# Mutating a minibinder against ribosomal protein bS6

The starting design is a three-helix minibinder of 63 residues, set against the strands and neighboring loops of small ribosomal subunit protein bS6. All structures and binding outcomes here are computed predictions, and none comes from an experiment.

Target sequence: MTQQPYYETMYILRPDIPEEEVESHVTKYRDILTEAGAEVLDNQMRGKRRLAYPIAKHKEGIYVQLSHNGDGQQVGVIEKAMRLSEDVIRYLTVKQEGPLPAPRVAPGTEAPAEPEAAAPA

Starting binder: GSEEFEELAKKVLWYVLFRDEDNPKSIIKKIREILKEAGVKDKELIEKVVKKVMKIIKEDGEQ

In silico complex, binder last:
Amino acid sequence: MTQQPYYETMYILRPDIPEEEVESHVTKYRDILTEAGAEVLDNQMRGKRRLAYPIAKHKEGIYVQLSHNGDGQQVGVIEKAMRLSEDVIRYLTVKQEGPLPAPRVAPGTEAPAEPEAAAPA
Amino acid sequence: GSEEFEELAKKVLWYVLFRDEDNPKSIIKKIREILKEAGVKDKELIEKVVKKVMKIIKEDGEQ
């Protein structure tokens, strides 16, 4: 019952992008997923963070978490869109096993709501 | 199979990038710690994953 797999995409934007442009990317990739027939389970800006290693000479990046469900075809569509963006410096999609994430309400993104999703189950 | 290897390497990279830490660690130590937590004991598989993930990290830094 709670063992439905889903996809989790993490993408990282270059750190000097304005906040309004971050929101533009968040909306764009959500809309691409829904137009591809996917269900968006979580769409959350995680904020500017230090990278574990430099990417394209950046030591920081803006992290966005995008959890989605579908037949898998939506993964290629969204990753292609991210690959074409000059602002996305890294993206990864993993298939997660386990319970679906709790629904998120994102009125100004509160930092304390995120850490539980980082642990492997 | 090779499909399981690729998935494992991608998940390791995902945790390297996504997992917050209070103190910086060697990337290789992070990779090995993640594999240990995942229960991977096969030394040959561990070294293959370390090598693959480090190659990706190196390519990311070569811009």

Helix 1 lays L13, W14, L17 and F18 across a largely hydrophobic surface that includes target M10, Y53, Y63, L92 and V94. From helix 3, binder D60 hydrogen-bonds to target Y53 and forms a salt bridge with R90. All mutations below are in the binder, each variant being made from the running best.

1. What happens with F18→D in helix 1 and I57→L in helix 3? The pair is predicted to destabilize the complex and is dropped. D18 trades packing on target M10 and Y63 for salt bridges with R46 and R49. L57 still meets target Y53, but the binder shifts and helix 1 loses that ring, suggesting that the charge pairs cannot repay the lost packing.

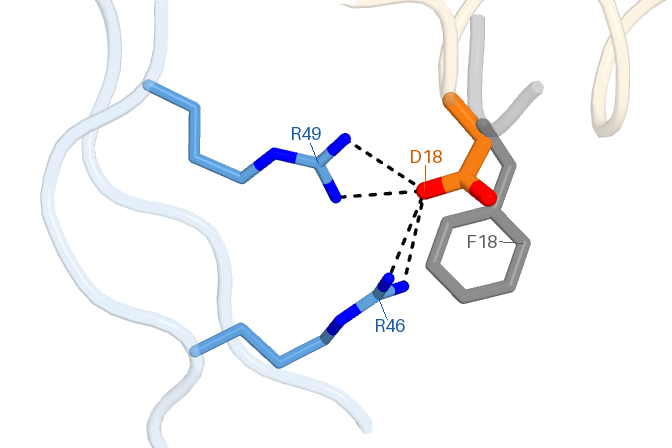
F18→D near target R46 and R49, with the old binder laid onto the new pose, the old side chain gray, the new orange and the target's residues blue. Each close-up shows one of several predicted models, with close polar atoms joined by dashes; the description keeps to bonds found in a majority of the models.

2. How about A38→M in helix 2 with I56→M in helix 3? The calculation favors this variant, which becomes the running best. M38 brushes target L100, where alanine had no lasting contact, and M56 gives up a faint touch on target R90. These small changes do not readily explain the gain.

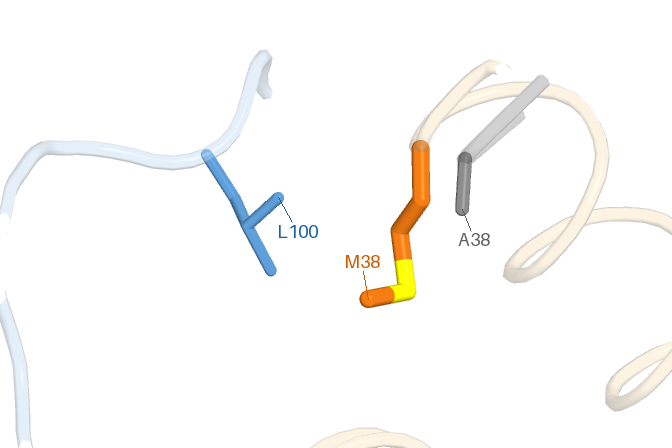
A38→M beside target L100.

3. What do L13→Q and L17→N do in helix 1? Predicted affinity decreases sharply, and the binder can no longer be placed reliably. Both leucines lay against target Y53, with L13 also on target L92. Polar amides probably suit this greasy patch poorly, since burying them costs hydrogen bonds to water.

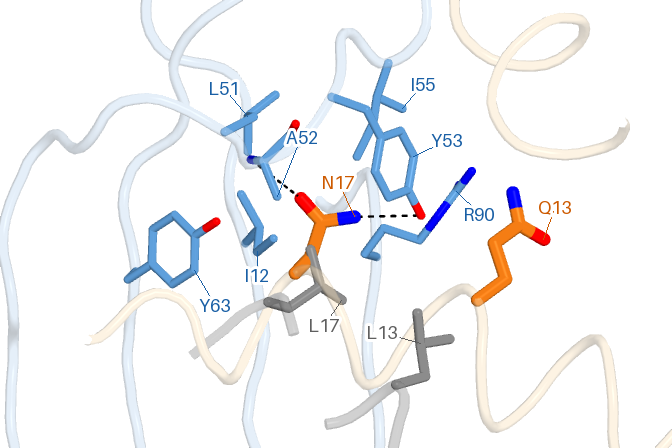
L13→Q and L17→N among target residues including I12, Y53 and Y63.

4. And E7→N with K10→R, earlier in that helix? Predicted affinity increases, and both are kept. Where glutamate only grazed the target, N7 rests on K95 and hydrogen-bonds to its backbone. R10 preserves the lysine's contacts with target L92 and T93. The added bond may help, though the binder also shifts, widening the reach of its W14.

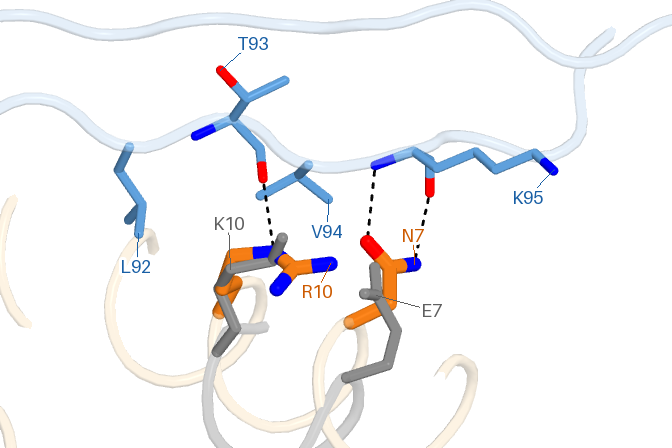
E7→N and K10→R along target L92 to K95.

5. What follows from F18→M in helix 1 and G61→M in helix 3? Together they are predicted to stabilize the complex, and they carry forward. M18 retains packing on target M10 and Y63, which aspartate lost, and adds R46. M61 covers target Y53 and P54, where glycine hardly reached P54. The extra nonpolar contact is a plausible reason.

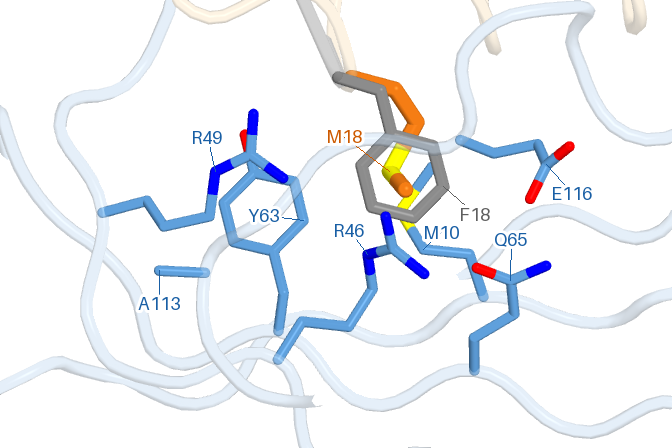
F18→M with target residues including M10, R46, R49 and Y63.

6. How does a variant fare with I27→Q in helix 2, I57→Y and D60→F in helix 3, and terminal Q63→L? It is strongly disfavored by the calculation. Q27 leaves target Y53, and F60 cannot reproduce the aspartate's hydrogen bond to Y53 or salt bridge to R90. The binder moves, taking helix 1 off Y53 too. Disruption around this ring probably matters, but no single mutation can be blamed.

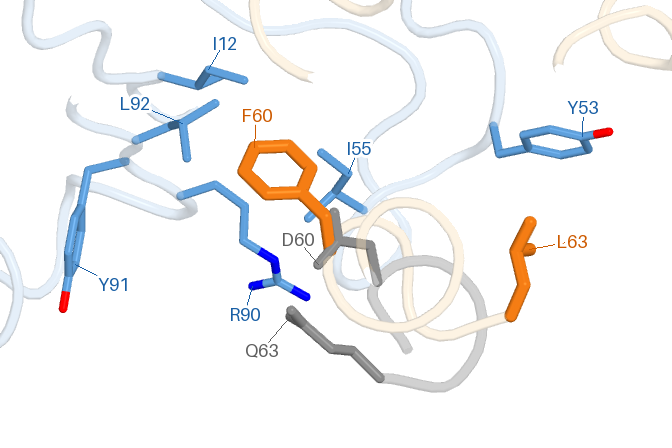
D60→F and Q63→L near target I12, Y53 and R90, with the old binder laid onto the new pose.

7. What of G1→S at the N terminus and D20→E in the loop after helix 1? Predicted affinity is about the same, so the running best stands. Position 1 stays clear of the target, and either acid at position 20 only skims target R49.

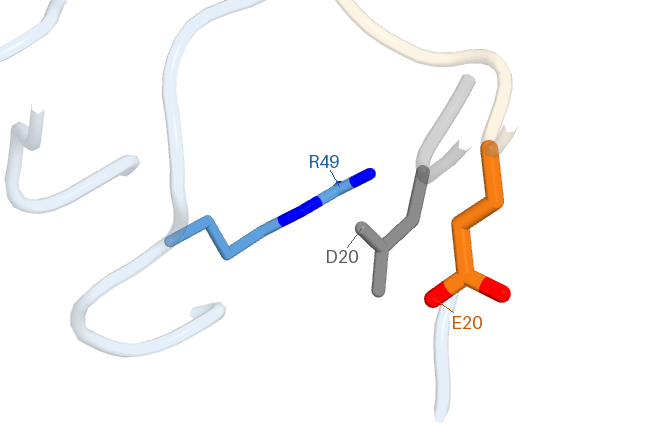
D20→E beside target R49.

8. What if D20→E comes with D22→A in the same loop? The calculation shows no real preference, and neither is kept. E20 now forms a salt bridge with target R49, while position 22 swaps a glancing contact with target R50 for one with A52. Competition from water may leave such a bridge worth little.

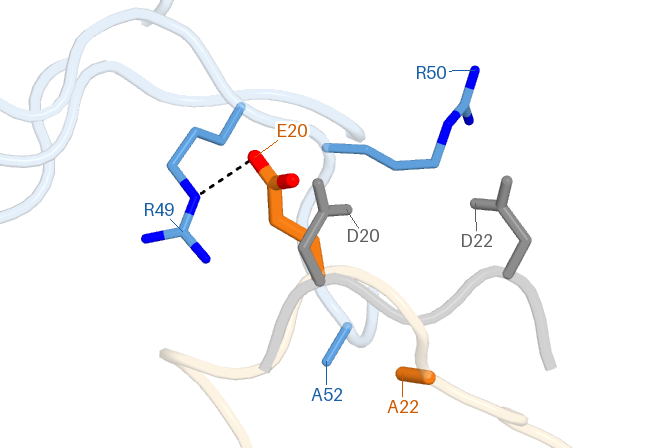
D20→E and D22→A with target R49, R50 and A52.

9. Where do D20→W in the loop and D60→L in helix 3 lead? They are predicted to destabilize the complex greatly, leaving no dependable binding arrangement. D20 had only a marginal contact, whereas D60 bonded to target Y53 and R90 through a carboxylate that leucine lacks. That loss seems the likelier cause, although the bulky tryptophan may contribute.

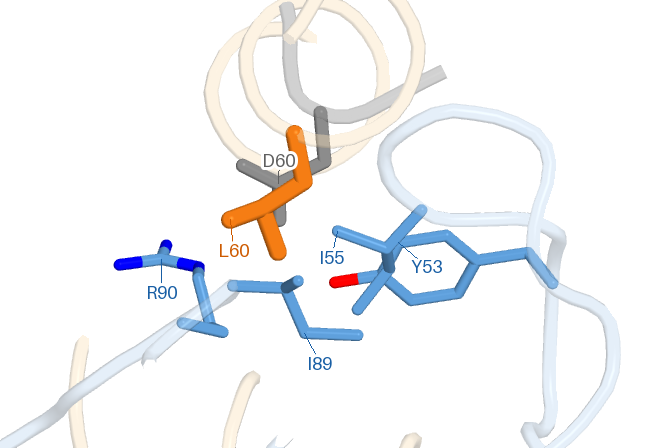
D60→L laid onto the earlier design's pose, near target Y53, I55, I89 and R90.

10. What if helix 1 takes R10→V, L13→E, Y15→L and L17→A? Predicted affinity falls steeply, and the binder's placement becomes uncertain. Y15 had no steady partner, but R10 and L13 lay on target L92, and L17 on target M10, I12 and Y53. Adding a charge to this face while shrinking its side chains probably undoes the packing.

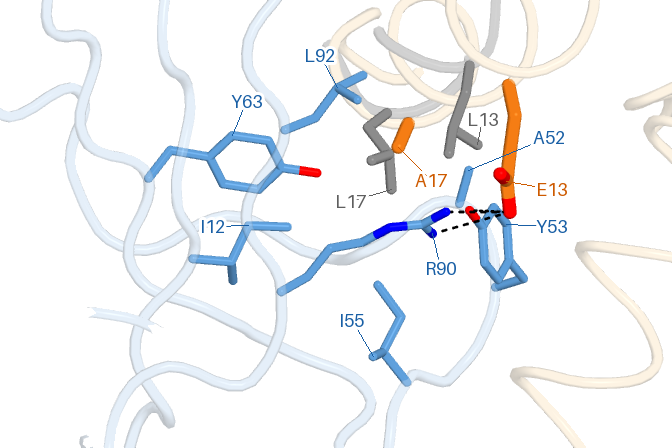
L13→E and L17→A near target residues including I12, Y53 and L92.

11. How do W14→M in helix 1, R19→M and E21→P in the loop, and I57→V in helix 3 fare? The calculation favors them, giving a new running best. M14 keeps the tryptophan's hydrophobic partners, target M10, L92 and V94, and sheds polar E8, T9 and Q65. V57 stays on target Y53. Loop positions that were scarcely engaged now meet the target, M19 through a backbone hydrogen bond to R49 and P21 against R50. Proline may also steady the loop, but the credit belongs to the set.

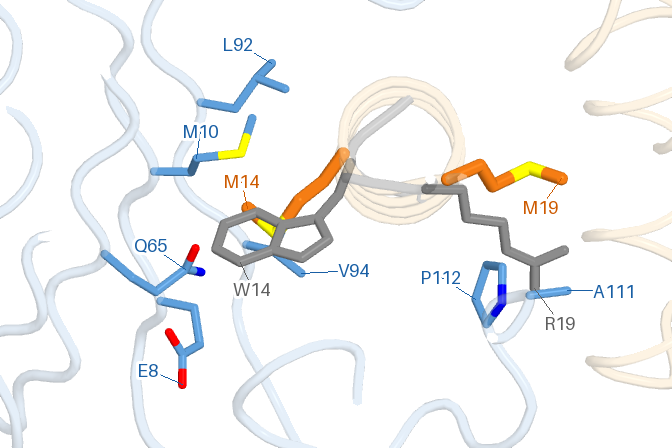
W14→M and R19→M, with target residues including M10, L92 and V94.

12. What comes of Y15→K in helix 1, D20→E and K25→P in the loop, and E33→V in helix 2? Predicted affinity hardly moves, and none is adopted. Only Y15 had steady contacts, hydrogen bonds to the backbone of target E114 and P115. Lysine loses them, so they may count for little.

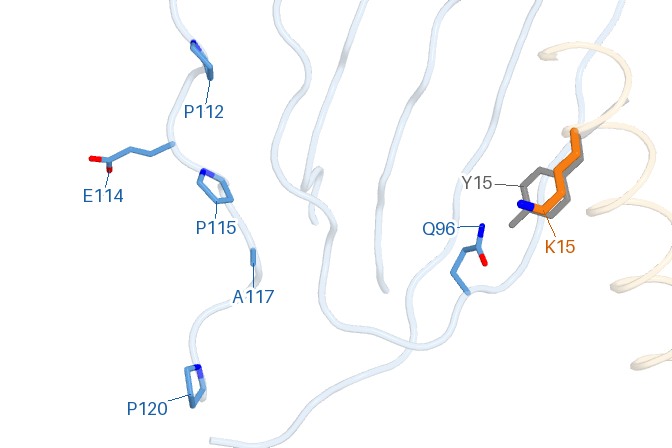
Y15→K near target residues including E114 and P115.

13. And K11→R, D20→N, I27→R and D60→M, spread over all three helices and the loop? The calculation disfavors this variant heavily and finds no trustworthy pose. K11 had engaged target V94 and Q96, I27 had rested on target Y53, and D20 was free. Losing the D60 carboxylate is again a suspect, as is placing a charge beside Y53.

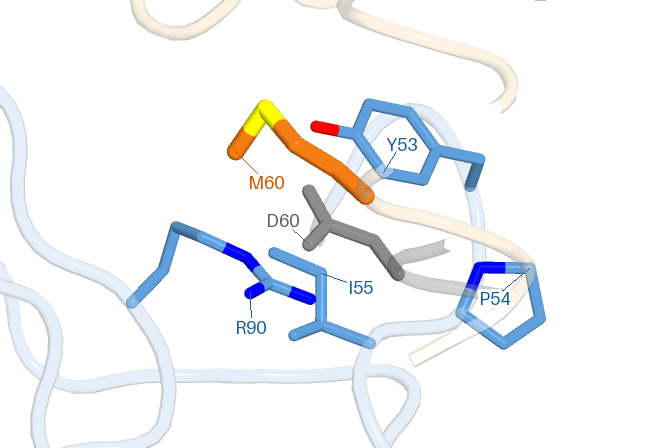
D60→M with target Y53, P54, I55 and R90.

14. What is the effect of E37→R in helix 2 and K52→R in helix 3? The complex is predicted to be about as stable, and the running best remains. Neither original residue held the target, and R37 merely grazes target E114 and P115, consistent with both sites being peripheral.

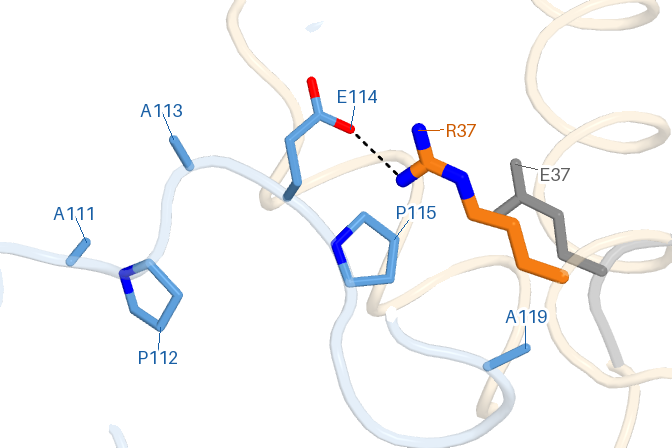
E37→R near target residues including E114 and P115.

15. How does the design respond to N7→H and L17→I in helix 1? Predicted affinity decreases, so both are set aside. H7 maintains the asparagine's contacts with target K95. I17 holds target Y53 but loses M10 and I12, and binder K11 loses its bond to target Q96. Isoleucine branches closer to the backbone than leucine, so shape may matter here as well as hydrophobicity.

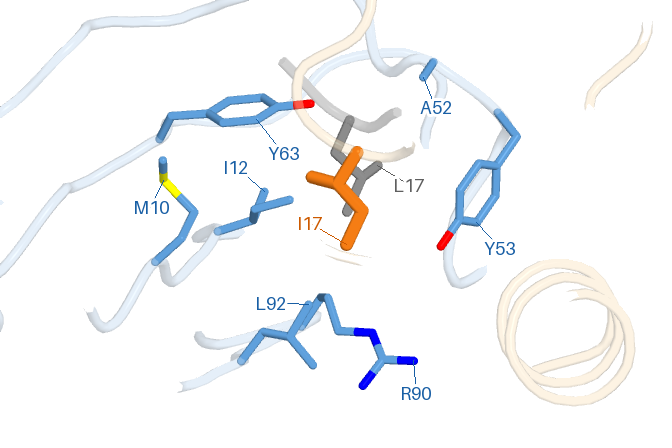
L17→I among target residues including M10, I12 and Y53.

16. What about terminal G1→S with D22→A in the loop? The calculation is essentially indifferent, and the running best is unchanged. Position 1 remains unengaged, while alanine removes a salt bridge to target R50, which therefore appears dispensable.

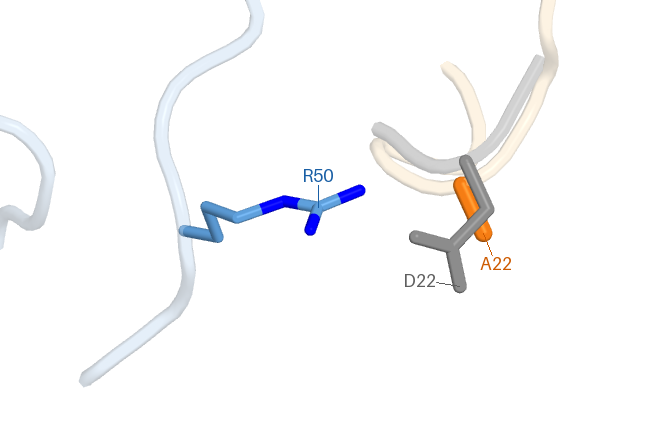
D22→A beside target R50.

17. What results from Y15→W in helix 1 and D60→L in helix 3? The pair is predicted to destabilize the complex severely, and no reliable pose emerges. Y15's bonds to the target backbone were lost harmlessly in variant 12, which points toward D60's bonds with target Y53 and R90, though an effect of tryptophan cannot be excluded.

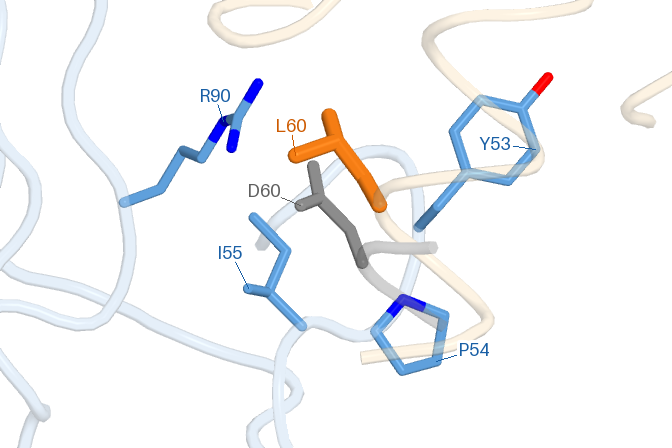
D60→L with target Y53, P54, I55 and R90.

The best design overall is variant 11, with predicted affinity far above the start. It carries E7→N, K10→R, W14→M, F18→M, R19→M, E21→P, A38→M, I56→M, I57→V and G61→M.

Final binder: GSEEFENLARKVLMYVLMMDPDNPKSIIKKIREILKEMGVKDKELIEKVVKKVMKMVKEDMEQ

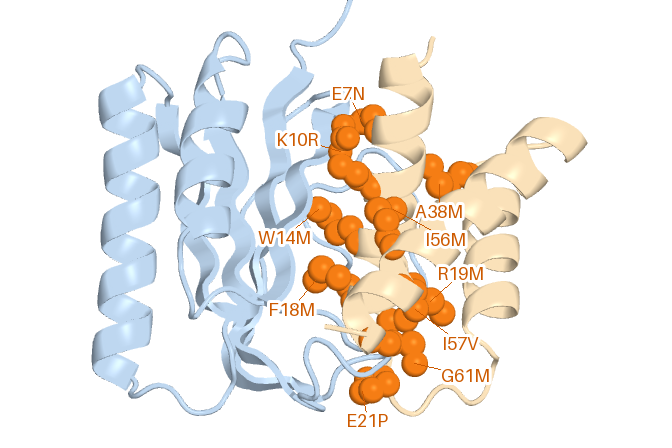
The whole final complex, with the target pale blue, the binder pale orange and side chains that differ from the start as orange spheres.

So what does bS6 want from a binder? The predictions favor a hydrophobic helix face, with leucines at 13 and 17 and methionines at 14 and 18, over target M10, I12, Y53, L92 and V94. Beside it, polar side chains at binder positions 7 and 10 hydrogen-bond to the target's strand backbone. They also favor surrounding target Y53 with nonpolar binder residues at 27, 57 and 61, and keeping aspartate at 60 to link target Y53 and R90. Every variant replacing D60 fares far worse, although each carries other mutations too.

The calculation argues against polar or charged residues on the hydrophobic face, and against a smaller or differently branched side chain at 17. Salt bridges from binder positions 20 and 22 come and go with little predicted effect, so the packing and the D60 network are the features to protect first.